Side-chain replacements in a minibinder against an AsnC family regulator

The target was an AsnC family transcriptional regulator from Pseudomonadota: MDNIDKRIIRELQKDGRIQNNELAKRIGLSPSPCLRRVRNLEESGIISQYVAVIDQTRVGLKLSMFARVWLTAQDAETIKLFIDAMRQLEEVVECYIMLGESDALLRVVVADLDDYRRFQSTHLTRKNGIQNVKTDVPSEIVKQTFSLPI

The starting binder was a helical protein of 91 residues: GEEEAAREFIRAMSEVLREELGDEARAEQLEALEEPAAEVVRRGDKSFSKVFKIFYVLNPEVPLDEMEEAVKGLKYEAEYQAVIDEIRRQQ

Here is the predicted structure of the unmutated complex.
């Protein structure tokens, strides 16, 4: 990946709907070589997908919660049970298996605290391999971005 | 100690990902976790056995038989074999 590719990526991170002609103009390329570079980035998997980023507050999802999770056991069966369960839950927008004190870290998006309490009591349970949960509520989201420092 | 077993394990599994699966990107990602894995084991926050099991669960495309072959002859082979045997008993 060369410096021209990096500039293309920077522009696409600002506006994934940018027209190829406009992108080419900003990069200093003709449209055809610009399009070829973008297609190469897509085919290689450097550009993995294009998605709309939604303001969660404007769609009524007012809370983003972080849950530190400890599993009931340290065996492979328990780890797999937990992972399979978390993959099915739409409210879980991020799930990390941690090399740290906790076994996993979740980001859970809900409409309000009552919804979170219901979600936790329903899903973050021993039947899904979870022994203990410590919930942290961001007092403010100072920065949240999908852009990488390329 | 167990932290050295974690380092050796991560290196061996990185090589499996690179050589047997041709997955350089995942091999590099796993290599980056060598010292974090050793540190979490050294601190006592996770056992080496847990580190092994996390890799096993997260990489179903690597059969347990291939993991077993990759750790043969390594310094901590006995420790790895004990976890492999435990996993097999649970299957």
């Amino acid at each position: 990946m060369d410096n021209i590719d990096k500039r293309i990526i920077r522009e696409l991170q600002k506006d994934g709907r940018i027209q190829n002609n406009e992108l080419a103009k900003r990069i200093g390329l003709s449209p055809s070589p610009c399009l070829r570079r973008v297609r190469n980035l897509e085919e290689s998997g450097i550009i993995s997908q294009y998605v709309a980023v939604i303001d969660q507050t404007r769609v009524g999802l007012k809370l983003s919660m972080f849950a530190r999770v400890w599993l009931t056991a340290q065996d492979a069966e328990t780890i797999k049970l937990f992972i399979d369960a978390m993959r099915q839950l739409e409210e879980v927008v991020e799930c990390y298996i941690m090399l740290g004190e906790s076994d996993a870290l979740l980001r859970v998006v809900v409409a309000d605290l009552d919804d979170y309490r219901r979600f936790q009591s329903t899903h973050l349970t021993r039947k899904n391999g979870i022994q203990n949960v410590k919930t942290d509520v961001p007092s403010e989201i100072v920065k949240q971005t999908f852009s990488l420092p390329i | 100690g167990e932290e050295e077993a974690a380092r050796e394990f991560i290196r061996a599994m990185s090589e499996v990902l690179r050589e047997e699966l041709g997955d350089e990107a995942r091999a590099e990602q796993l290599e980056a976790l060598e010292e974090p894995a050793a540190e979490v084991v050294r601190r006592g926050d996770k056992s080496f056995s847990k580190v092994f099991k996390i890799f096993y669960v997260l990489n179903p495309e690597v059969p347990l038989d291939e993991m077993e072959e990759a750790v043969k002859g390594l310094k901590y082979e006995a420790e790895y074999q004990a976890v492999i045997d435990e996993i097999r008993r649970q299957q």

The site on the target had two parts. Gln74 and Asp75 led into a helix bearing Ala76, Ile79, Lys80 and Ile83, which faced the binder's third helix. Nearby, a loop from Met98 to Ser102 joined the strand residues Ile97 and Asp103, opposite the binder's second helix and the loop after it. All structures and effects were computed, not measured, each effect resting on an assessment of the predicted interface. Every mutant was compared with the template, the best design up to that point.

The first mutant combined binder Leu33 to Lys with Lys50 to Ile, and the calculation strongly disfavored it. In the template, Leu33 lay against target Leu99, while Lys50 rested on target Gln74 and Ile79 and formed a salt bridge with Asp103. The mutant could not be placed reliably, and the effects of the two replacements could not be separated.

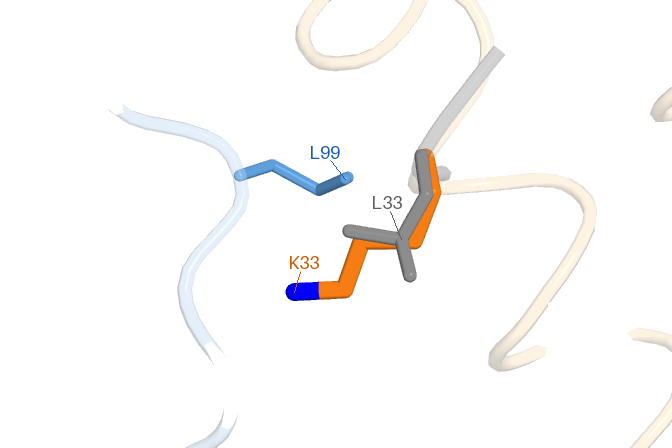
Binder Leu33 to Lys, overlaid on the template's pose near target Leu99, with the old side chain gray, the new one orange and the target blue. The close-ups each come from a single predicted structure, whose polar contacts are dashed; the discussion ignores those that don't recur across predictions.

Binder Lys46 to Asn was disfavored. The lysine had hydrogen-bonded to the backbone of target Met98, Gly100 and Ser102 and paired with Asp103. Asparagine, shorter and uncharged, probably could not do this work, and no dependable arrangement of the complex emerged.

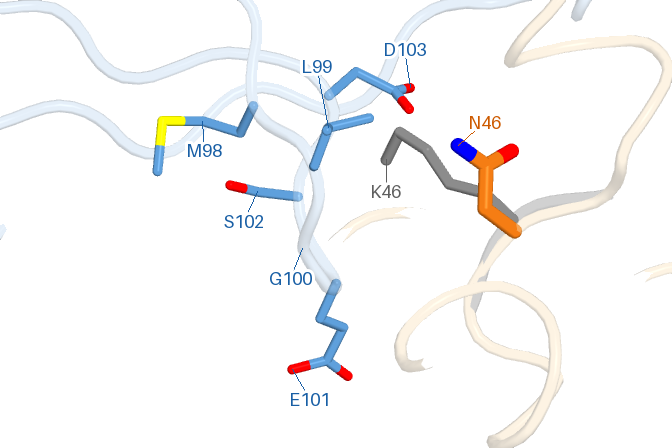
Binder Lys46 to Asn, overlaid on the template's pose beside target Met98 through Asp103.

The calculation strongly disfavored binder Ala37 to Arg. The alanine had only grazed target Leu99, yet the mutant's position on the target became uncertain. There may have been too little room for a long, charged side chain.

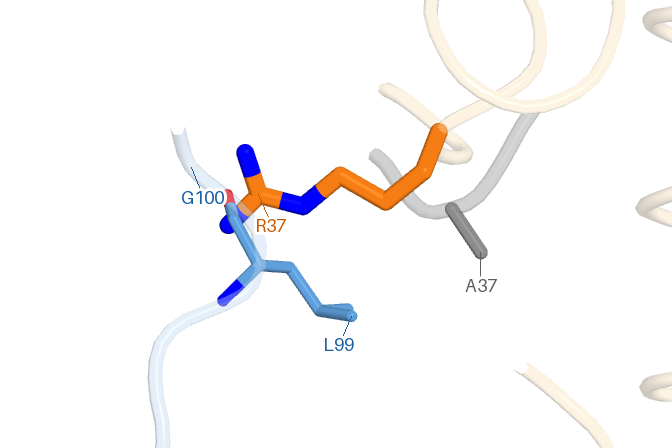
Binder Ala37 to Arg, overlaid on the template's pose near target Leu99 and Gly100.

Binder Arg43 to Val was disfavored. The arginine had made marginal contact with target Gly100, which hardly explained why the mutant lacked a well-defined placement.

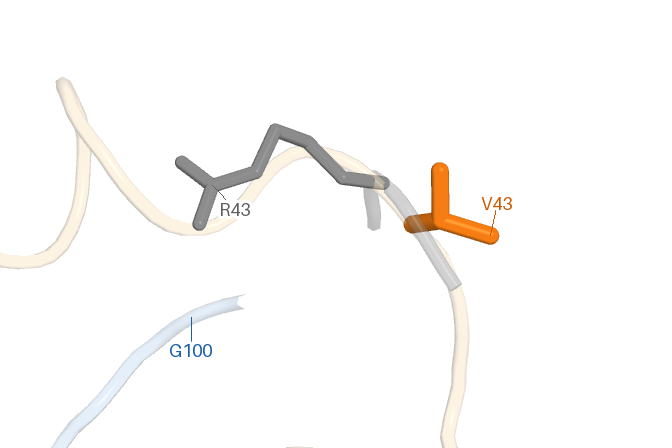
Binder Arg43 to Val, with target Gly100.

Binder Ile54 to Val made little difference and was not kept. Valine, one carbon smaller, still leaned on target Ile97. Elsewhere, binder Lys46 gained a hydrogen bond to the backbone of target Glu101 and binder Leu58 met target Ile83, while binder Val40 left target Gly100.

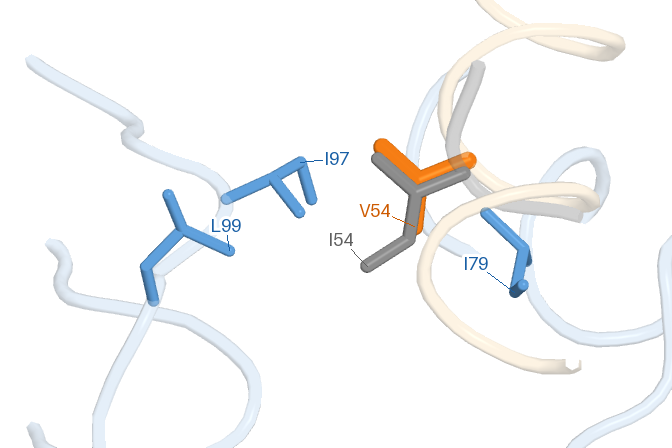
Binder Ile54 to Val, with target Ile79, Ile97 and Leu99.

The calculation was indifferent to binder Lys53 to Phe, so the template stood. The ring stayed against target Asp75 but gave up the lysine's hydrogen bond to the backbone of target Gln74, and binder Leu33 drew away from target Leu99. In this setting the bond seemed dispensable, or its loss was offset.

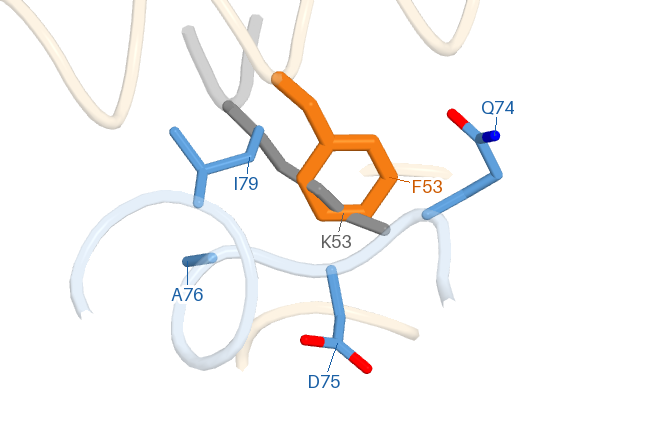
Binder Lys53 to Phe, with target Gln74, Asp75, Ala76 and Ile79.

Binder Val40 to Ser was favored, and this mutant became the template. Valine had lain against target Leu99 and Gly100. Serine kept the Leu99 contact and added a hydrogen bond to that residue's backbone, suggesting that a small hydroxyl suited the loop's exposed peptide groups. Binder Asp45 also reached target Gly100, while binder Leu33 eased off target Leu99.

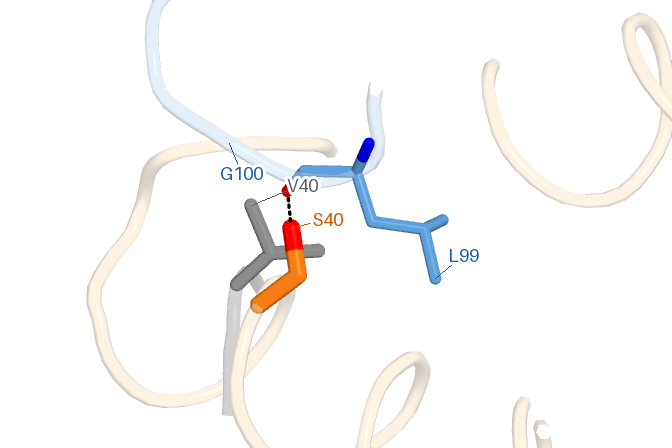
Binder Val40 to Ser, with target Leu99 and Gly100.

Binder Ile54 to Thr was neutral and was set aside. Threonine preserved the contact with target Ile97, as valine had. All three side chains branch at the beta carbon, and that shared shape may have sufficed.

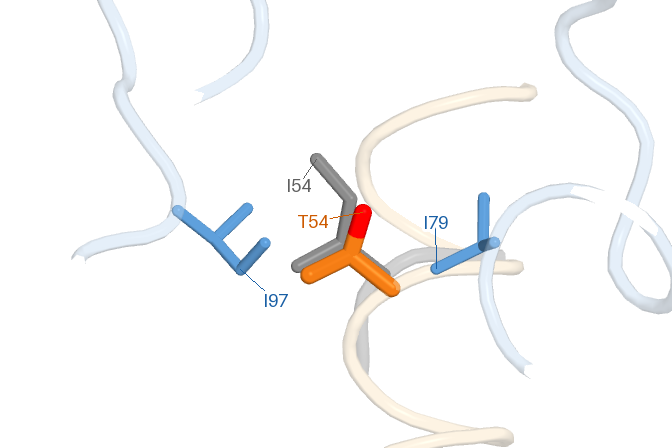
Binder Ile54 to Thr, with target Ile79 and Ile97.

Binder Leu33 to Asp was strongly disfavored by the calculation. The leucine now only brushed target Leu99, so lost contact alone was a poor explanation for a mutant that could not be positioned with confidence. A charge in nonpolar surroundings, or a disturbance of the binder's own fold, may have been responsible.

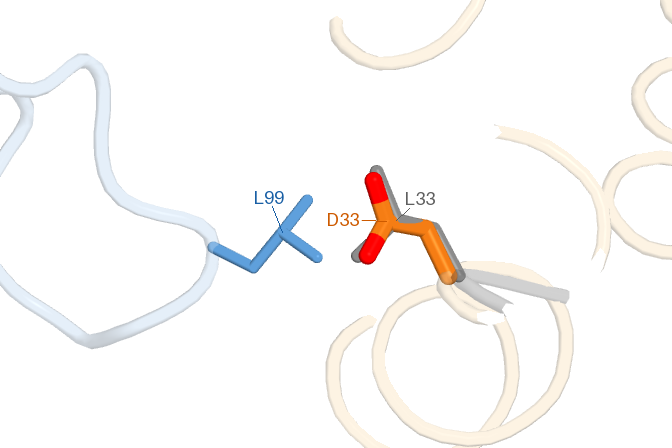
Binder Leu33 to Asp, overlaid on the template's pose near target Leu99.

Binder Leu58 to Met had no appreciable effect and was not retained. Leucine had nestled against target Ile83 and Ile97, whereas methionine merely skimmed target Ile83 and Arg87. Close packing here apparently mattered little.

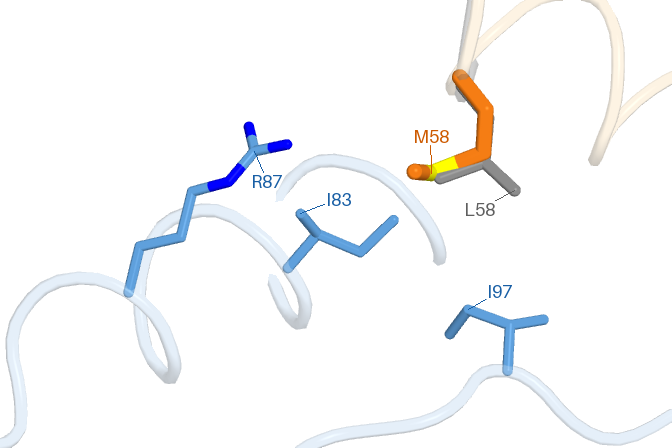
Binder Leu58 to Met, with target Ile83, Arg87 and Ile97.

The calculation disfavored binder Val57 to Ile. Valine had fitted against target Ala76, Ile79 and Lys80, and isoleucine exchanged Lys80 for Asp75. Binder Lys53 lost its bond to the target Gln74 backbone, and both it and binder Gln90 parted from target Asp75. The extra carbon seemed to unsettle a close fit.

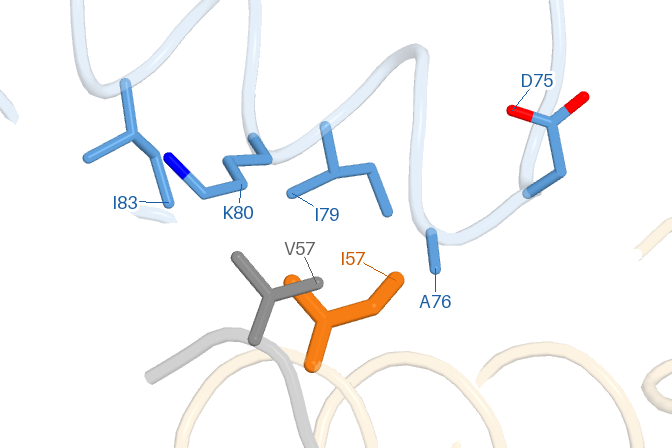
Binder Val57 to Ile, with target Asp75, Ala76, Ile79, Lys80 and Ile83.

Binder Asp45 to Tyr and Lys53 to Asn, made together, were favored, and both entered the template. Tyrosine lay on target Gly100 and Glu101, as aspartate had. Asparagine kept the lysine's bond to the target Gln74 backbone and its contacts with Asp75 and Ala76, while binder Gln90 gained a hydrogen bond to target Asp75. Removing a negative charge beside target Glu101 may have helped, but neither replacement was tested alone.

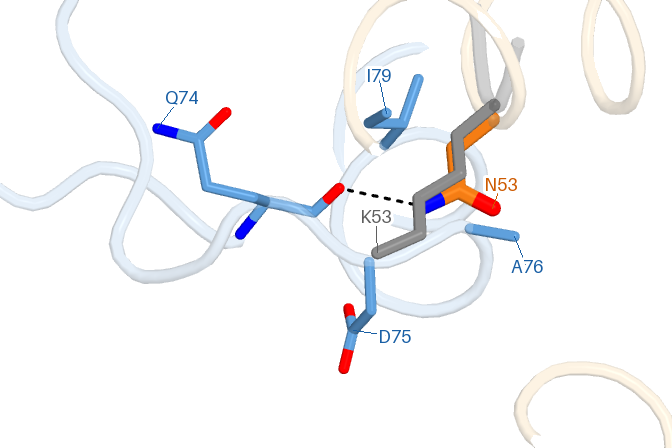
Binder Lys53 to Asn, with target Gln74, Asp75, Ala76 and Ile79.

Binder Glu61 to Asp left the result essentially unchanged and was not adopted. Neither acidic side chain made lasting contact with the target from this loop position.

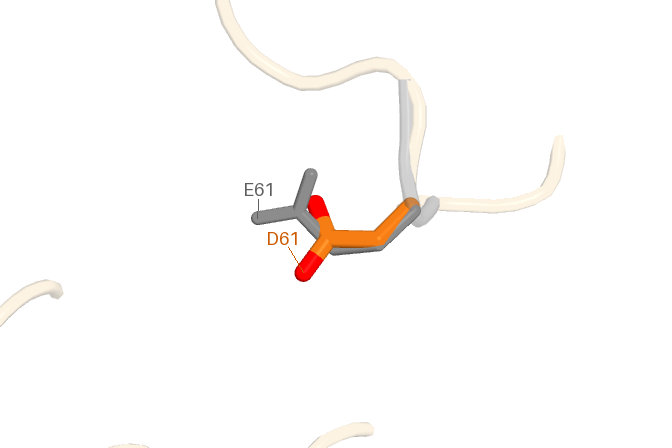
Binder Glu61 to Asp, with no target residue near enough to be drawn.

The pairing of binder Tyr45 to Thr with Asn53 to Met was strongly disfavored. Threonine no longer held against target Gly100 and Glu101. Methionine touched target Asp75, Ala76 and Ile79 but made no bond to the Gln74 backbone, and binder Gln90 lost its hydrogen bond to target Asp75. Both parts of the site were affected, so the penalty could not be assigned to either replacement.

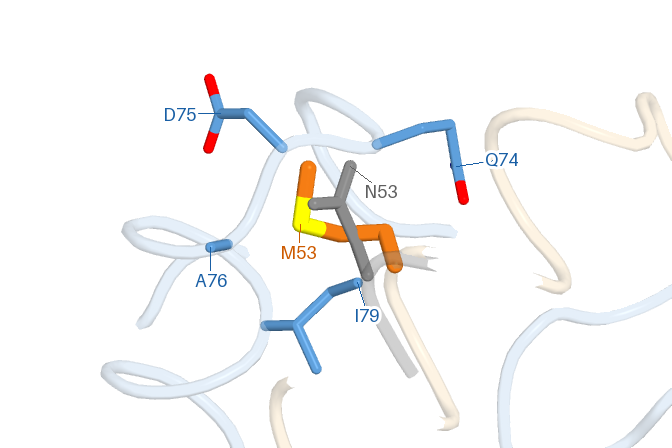
Binder Asn53 to Met, with target Gln74, Asp75, Ala76 and Ile79.

Binder Ser40 to His was disfavored. Histidine covered target Leu99 and Gly100 without the serine's backbone hydrogen bond. Binder Lys46 also lost its bonds to the backbone of target Gly100 and Ser102 and its salt bridge with Asp103, which suggested that the bulky ring interfered with its neighbor.

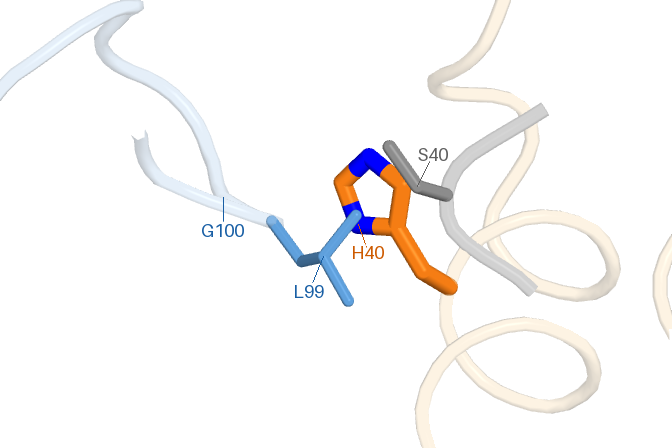
Binder Ser40 to His, with target Leu99 and Gly100.

Binder Gln90 to Val was neither favored nor disfavored, and glutamine stayed. It had touched and hydrogen-bonded to target Asp75, whereas valine made only glancing contact with target Glu77. The bond probably added little, as is common where water competes for polar groups.

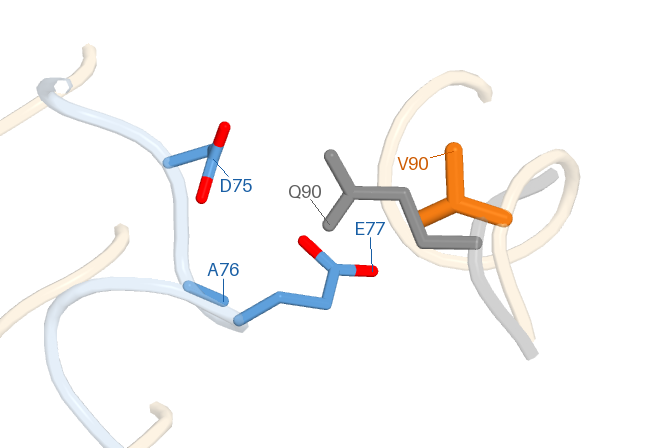
Binder Gln90 to Val, with target Asp75, Ala76 and Glu77.

The calculation favored binder Lys50 to Phe, which was carried forward. The lysine's hydrogen bond to target Gln74 and salt bridge with Asp103 disappeared, but the ring still met Gln74 and Ile79 and extended to Ile97. Binder Lys46 settled against target Asp103, binder Ile54 reached target Ile79, and binder Gln90 bonded to the target Glu77 backbone. Covering the target's nonpolar isoleucines appeared to outweigh the polar losses.

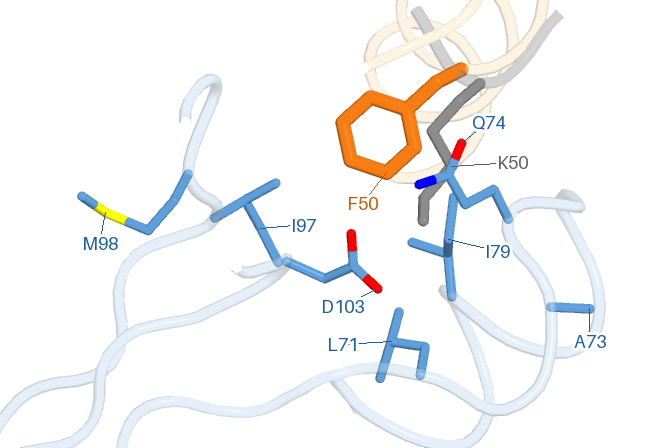
Binder Lys50 to Phe, with target residues including Gln74, Ile79, Ile97 and Asp103.

Binder Asn53 to His was disfavored. Histidine remained against target Asp75 and Ala76, but bonded to the backbone of Ala76 instead of Gln74. Binder Ile87 lost contact with target Ala76, and binder Gln90 lost its bond to target Glu77. Because phenylalanine had earlier dropped the Gln74 bond without penalty, the cost may have lain in this wider rearrangement.

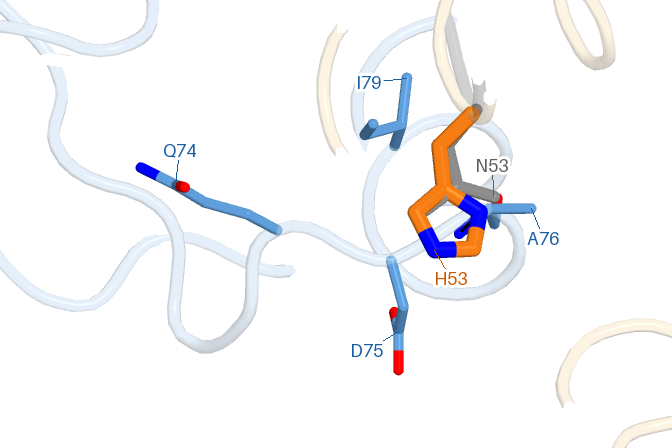
Binder Asn53 to His, with target Gln74, Asp75, Ala76 and Ile79.

The best design carried Val40 to Ser, Asp45 to Tyr, Lys50 to Phe and Lys53 to Asn. It was strongly favored over the starting binder, and its interface was predicted with confidence. Its sequence was: GEEEAAREFIRAMSEVLREELGDEARAEQLEALEEPAAESVRRGYKSFSFVFNIFYVLNPEVPLDEMEEAVKGLKYEAEYQAVIDEIRRQQ

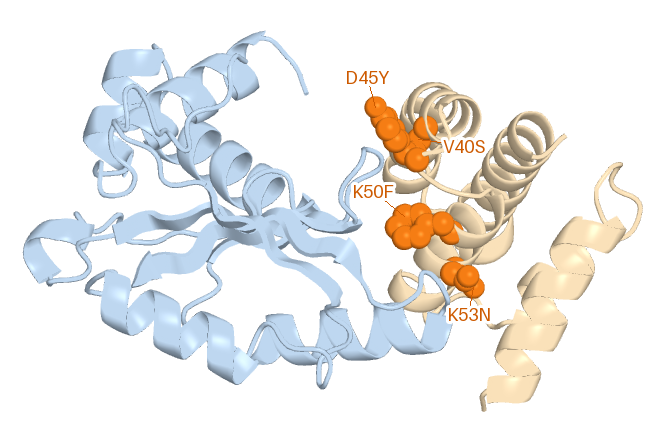
The whole final complex, with the target pale blue, the binder pale orange and the side chains that differ from the start as orange spheres.

At the target's Met98 to Ser102 loop, the predictions favored a binder that engaged the backbone, with a small hydroxyl at position 40 and a lysine at 46 that also paired with target Asp103. Over target Ile79 and Ile97 they favored an aromatic ring at binder position 50, supported by a beta-branched residue at 54, with valine at 57 against the target helix. Tyrosine at binder position 45, over target Gly100 and Glu101, and asparagine at 53, bonded to target Gln74, were favored as a pair. Binder positions 58, 61 and 90 tolerated the replacements tried.

The predictions argued against added bulk at binder positions 37, 40 and 57, a charge at 33, histidine at 53, and threonine at 45 combined with methionine at 53. They also favored leaving binder Arg43 and Lys46 in place.